# Fitting a minibinder to a Leptospira acetyltransferase

The site on this GNAT-family acetyltransferase from Leptospira poses a problem of mixed chemistry. Aromatic and greasy side chains lie among serines, histidines and acids, spread over a helix, strands and loops. A binder has to cover the oily patches while leaving the polar groups with partners or access to water.

The target sequence: MGPGKKNDLPQGWRIVQPEDLQTLIQMEKTVFGKSSWSNYSIQSHIESHPAWIKEEVGYVFYMDLNDFSELLRIGILPGKRKKGEAKNILHTLCDLFPKVILEVSNSNYSAISLYSKLGFLESGRRKSYYGPGEDAILMEKVR

The starting design, a 73-residue minibinder: REEAIDAIAEAFEEQFPGRGEEFKEAMEEILSESSDLREIIRRLRERFRGESEDFQLIASNLLFKLLKLLAAQ

Every structure and binding effect described here is computed rather than measured. Each trial makes substitutions in the parent, meaning the best design so far, and is judged against it.

## Helix 4 and the target's helix

The first trial is I58Y, at a binder isoleucine that rests against the target's Tyr40. The variant is predicted to bind worse. The new tyrosine keeps that contact and also reaches the target's Ser44, so touching more is not enough. A compact aliphatic side chain may simply fit better here.

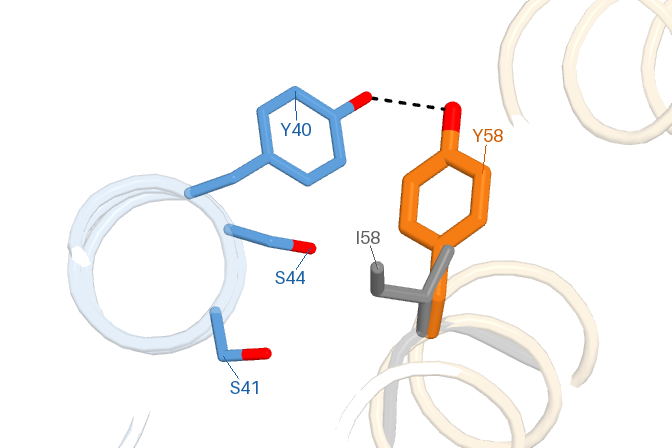
I58Y beside the target's Tyr40, Ser41 and Ser44, with the old side chain gray, the new one orange and target residues blue. Throughout, dashed lines are the polar contacts of just the one model drawn; only those that persist from model to model count as bonds in the text.

Next come I58W and F64Y together. The binder's Ile58 lies on Tyr40, and its Phe64 sits among the target's His49, Met63 and Leu65. As a result of the pair, much predicted affinity is lost. Trp58 still meets Tyr40, but Tyr64 keeps only His49, and the binder's Gln56 loses a hydrogen bond to the target's Tyr129. A hydroxyl may be unwelcome near Met63 and Leu65, though the tryptophan could share the blame.

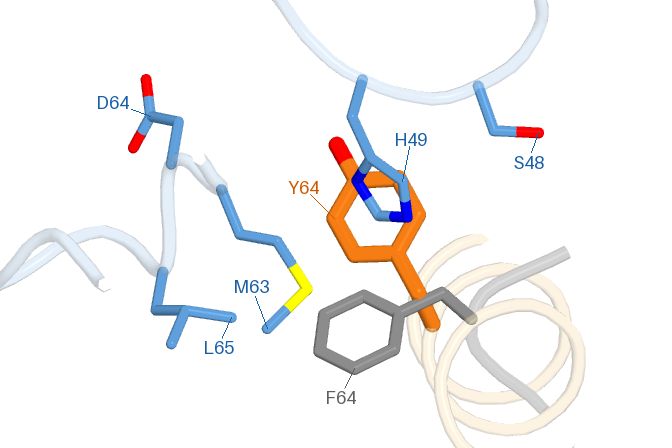
F64Y with the target's Ser48, His49, Met63, Asp64 and Leu65.

N61A removes a binder amide that hydrogen-bonds to the target's Ser44 and His49. The computed effect on binding is favorable, and this variant becomes the parent. Ala61 nestles against Ser44 while its backbone hydrogen-bonds to the target's Ser48, and the binder's Ile58 now touches the target's Ser41. The smaller residue probably lets the helices settle together, outweighing some contacts lost on helix 3, including Arg45's salt bridge to the target's Glu103.

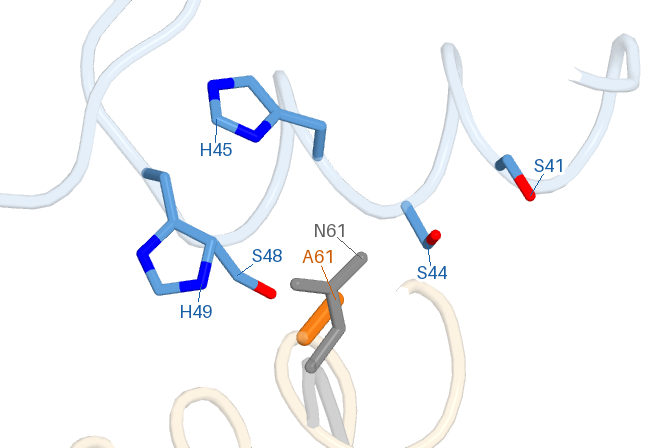
N61A with the target's Ser41, Ser44, His45, Ser48 and His49.

## Around the target's Glu70 and Trp37

A11V and R45W change a binder alanine that grazes the target's Tyr40 and an arginine that forms a salt bridge with its Glu70. This variant is expected to bind far worse. It has no reliable docked position, so there are no new contacts to read. Losing the charge pair is a plausible cause, but the valine is not tested separately.

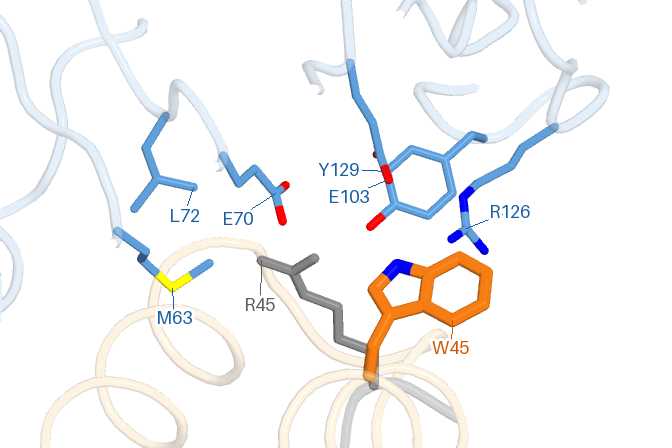
R45W, overlaid on the parent's pose, with the target's Met63, Glu70, Leu72, Glu103, Arg126 and Tyr129.

L57F puts a ring where the binder's leucine lies against the target's Trp37 and Ser41. Predicted affinity drops sharply, and the complex can no longer be modelled with confidence. A rigid phenyl ring may be too large for the space that leucine fills.

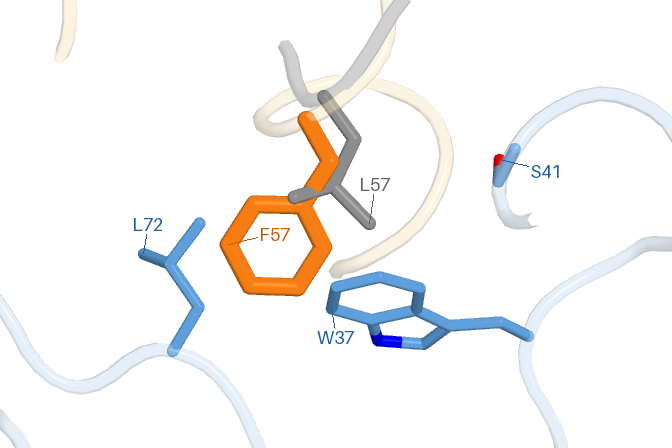
L57F with the target's Trp37, Ser41 and Leu72.

D54T replaces a binder aspartate that hydrogen-bonds to the target's Ser38, backbone included, and to its Ser41. The modelled effect is strongly detrimental, with no dependable binding arrangement. Threonine is polar too, but it is shorter and branches near the backbone, so it probably cannot reach the same partners.

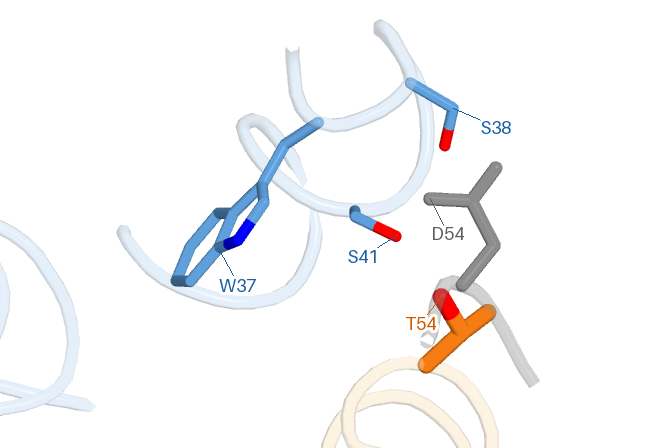
D54T with the target's Trp37, Ser38 and Ser41.

## Helix 3 and its neighbors

Q15R, I41L and R45L arrive together. In the parent, Gln15 leans on the target's Tyr40, Ile41 brushes its Met63 and Leu65, and Arg45 pairs with its Glu70. The variant is predicted to bind much more weakly, and its placement is uncertain. The causes cannot be separated, although this is another variant that leaves Glu70 without its arginine.

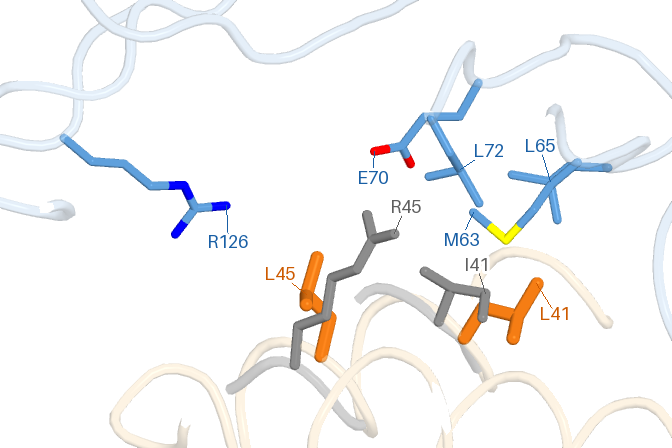
R45L and I41L, overlaid on the parent's pose, with the target's Met63, Leu65, Glu70, Leu72 and Arg126.

The next trial combines R38N, I41W and K65T. The binder's Arg38 rests on the target's Phe68, Ile41 skims Met63 and Leu65, and Lys65 lightly touches the target's Glu47 and Ser48. A great deal of computed affinity is lost.

The new contacts look attractive: Asn38 adds a hydrogen bond to the target's Asp67, and Trp41 covers Met63 and Leu65 while hydrogen-bonding to Glu70. However, Thr65 only grazes Ser48, and the binder's Ala61 loses its backbone bond to that serine. One reading is that bulk on helix 3 disturbs the seating of helix 4, though the shorter residue at 65 may matter as well.

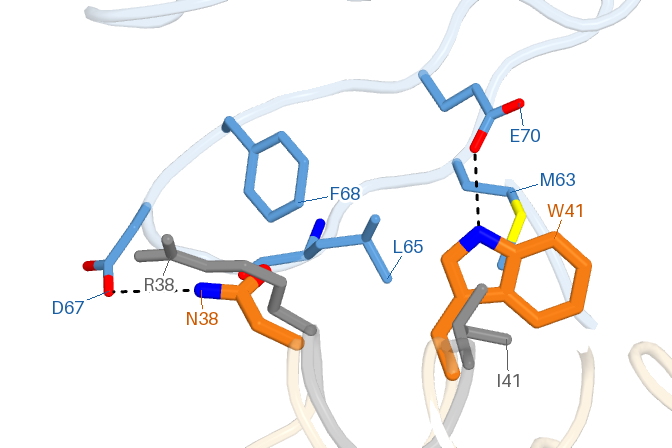
I41W and R38N with the target's Met63, Leu65, Asp67, Phe68 and Glu70.

E53L and A61V make the binder greasier, replacing a glutamate that hydrogen-bonds to the target's Trp37 and the alanine beside its Ser44 and Ser48. The predicted effect is highly unfavorable. Leu53 lies against Trp37, but Val61 makes only glancing contacts, and the binder's Asn-free helix 4 also loses the bond from Asp54 to the target's Ser38 backbone. Valine's branches may prop the helices apart, although Leu53 could contribute.

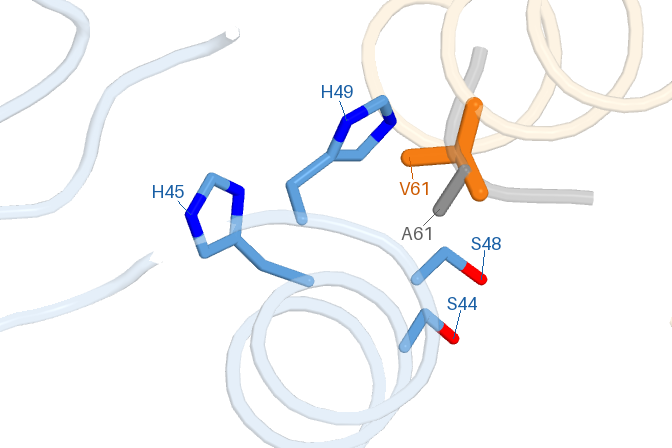
A61V with the target's Ser44, His45, Ser48 and His49.

R45S changes only the binder arginine that pairs with the target's Glu70. The variant is expected to bind far worse. Ser45 makes no lasting contact with the target. This isolates the position and suggests that arginine's reach and charge matter, which also fits the earlier tryptophan and leucine variants.

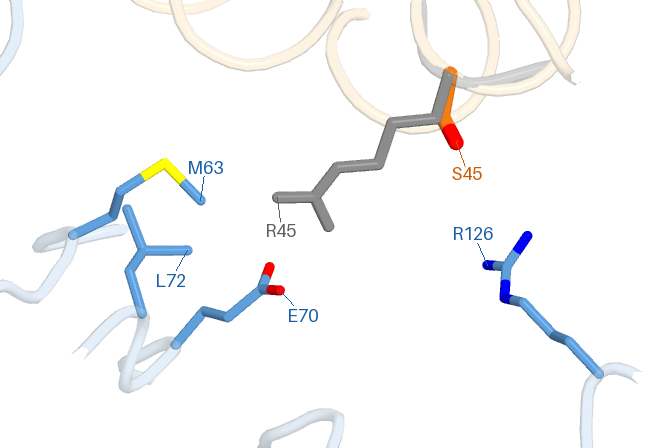
R45S with the target's Met63, Glu70, Leu72 and Arg126.

## The polar groups along the interface

R38S and D54N each remove a charge from the binder. Arg38 lies on the target's Phe68, while Asp54 hydrogen-bonds to the target's Ser38 and Ser41. Predicted affinity is gained, and the pair is carried forward into a new parent.

The binder's new Ser38 still touches Phe68, and Asn54 keeps bonds to the target's Ser38 backbone and Ser41. The binder's Arg49 also no longer sits close to the target's like-charged Arg126. Asparagine retains aspartate's shape, unlike threonine, and may be cheaper to bury, but neither substitution can be credited alone.

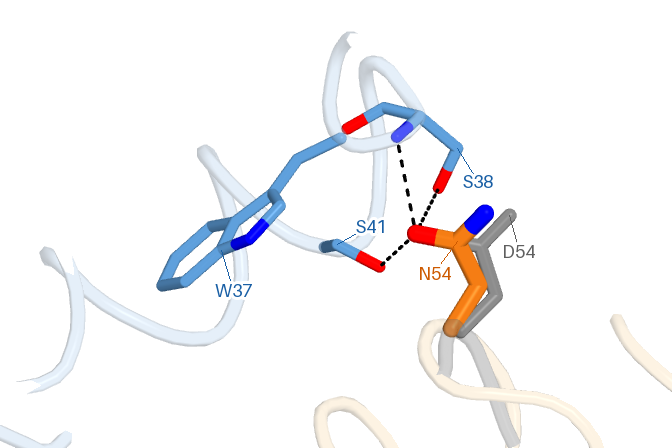
D54N with the target's Trp37, Ser38 and Ser41.

Q56F alters a binder glutamine that has no persistent target contact in this parent. The computed effect on binding is about neutral, and the parent is kept. Phe56 only brushes the target's Met63, probably burying too little surface to matter.

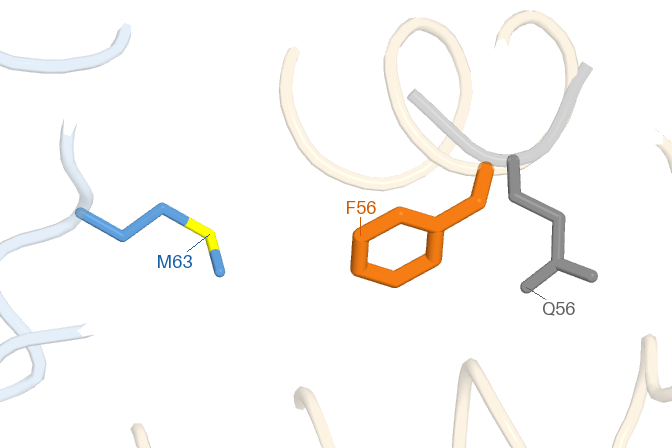
Q56F beside the target's Met63.

K65S shortens a binder lysine that by now forms a salt bridge with the target's Glu47. The variant is predicted to bind much less well. Ser65 hydrogen-bonds to the target's Ser48 instead, and the binder's Glu53 regains its bond to Trp37. These apparently do not replace what a long, positive side chain offers Glu47.

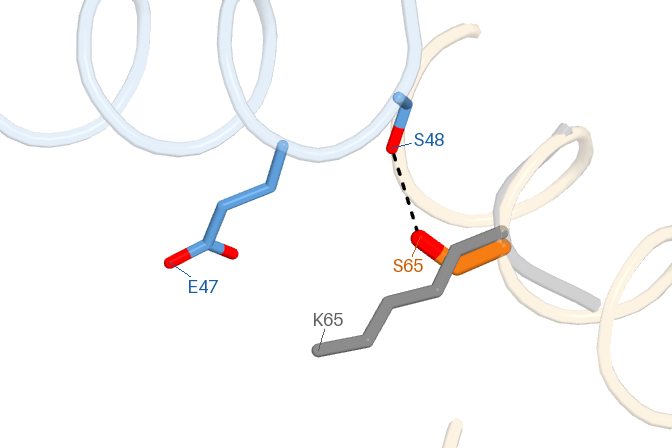
K65S with the target's Glu47 and Ser48.

## The nonpolar side chains of helices 1, 3 and 4

A11L, I41V and L66Y change binder residues with little grip on the target. Ala11 grazes Tyr40, Ile41 skims Met63 and Leu65, and Leu66 has no regular partner. Modelled affinity rises, and all three substitutions pass into the new parent. Val41 now sits properly against Met63, while Leu11 remains marginal and Tyr66 stays off the target. A snugger fit at 41 is possible, but so is better packing within the binder.

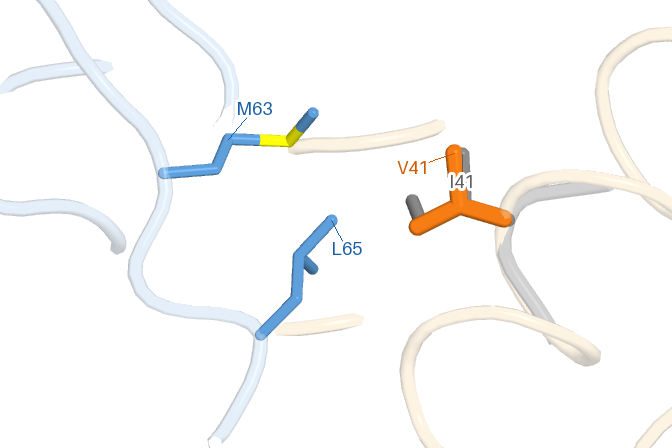
I41V with the target's Met63 and Leu65.

L57A and K65R replace the binder leucine on the target's Trp37 and Ser41 and the lysine paired with its Glu47. The predicted effect is severely detrimental. Arg65 preserves the salt bridge, whereas Ala57 keeps Trp37 but loses Ser41. Elsewhere, the binder's Glu53 pairs with the target's Arg73, and its Arg49 again approaches Arg126. A gap at 57 is the likelier cause, though the arginine is not cleared.

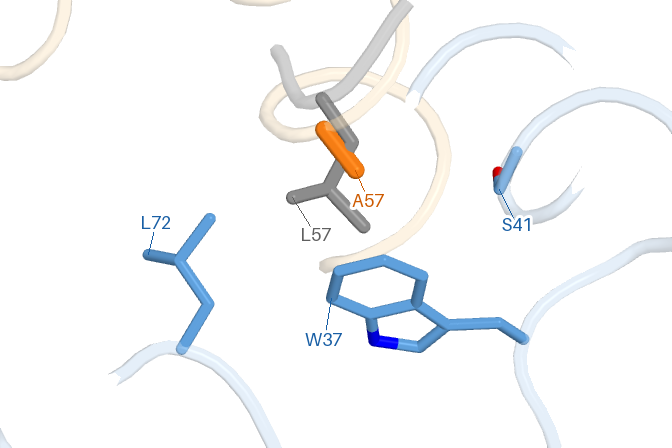
L57A with the target's Trp37, Ser41 and Leu72.

D36N, L37V and I58W are tried together. The binder's Asp36 sits near the target's like-charged Asp67, Leu37 contacts its Leu65 and Asn66, and Ile58 lies on its Tyr40 and Ser41. The variant is expected to bind far more weakly, and no trustworthy complex emerges. Any relief of charge repulsion is evidently insufficient. Trp58 is a suspect, given the other aromatic variants there, but shortening Leu37 could also hurt.

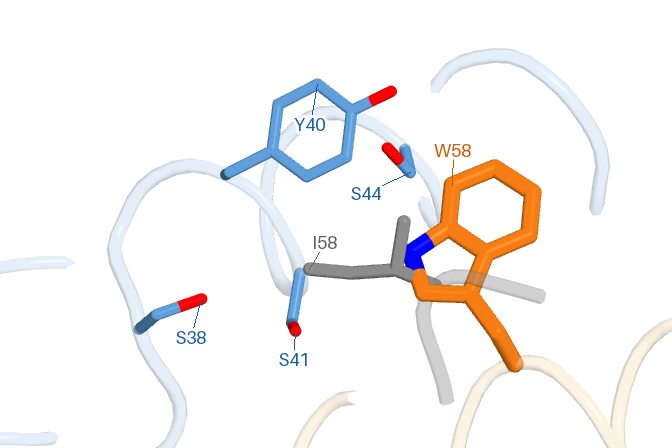
I58W with the target's Ser38, Tyr40, Ser41 and Ser44.

## What this target wants

The best design overall carries A11L, R38S, I41V, D54N, N61A and L66Y. It is predicted to bind far better than the starting design, with a confidently modelled interface.

Its sequence: REEAIDAIAELFEEQFPGRGEEFKEAMEEILSESSDLSEIVRRLRERFRGESENFQLIASALLFKYLKLLAAQ

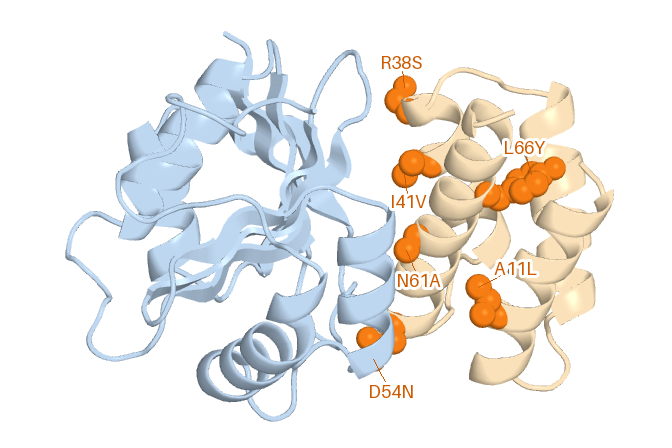
The final complex, with the target pale blue, the binder pale orange and side chains that differ from the start as orange spheres.

The predictions favor a close-fitting helix 4. That means alanine at binder position 61 against the target's Ser44 and Ser48, leucine at 57 against Trp37, and isoleucine at 58 against Tyr40. Position 54 suits an asparagine or aspartate that can hydrogen-bond to the target's serines. Phe64 covers the target's His49 and Leu65, while the binder's Leu37 and Val41 meet Leu65 and Met63, although support for these three comes only from combined substitutions.

The predictions also favor long, positive side chains facing the target's acids: Arg45 for Glu70 and Lys65 for Glu47. They argue against shortening either, against aromatic rings at 57 or 58, against threonine at 54, and, less certainly, against extra bulk at 41 or 61. On this surface, a side chain that fits tends to fare better than one that merely adds contacts.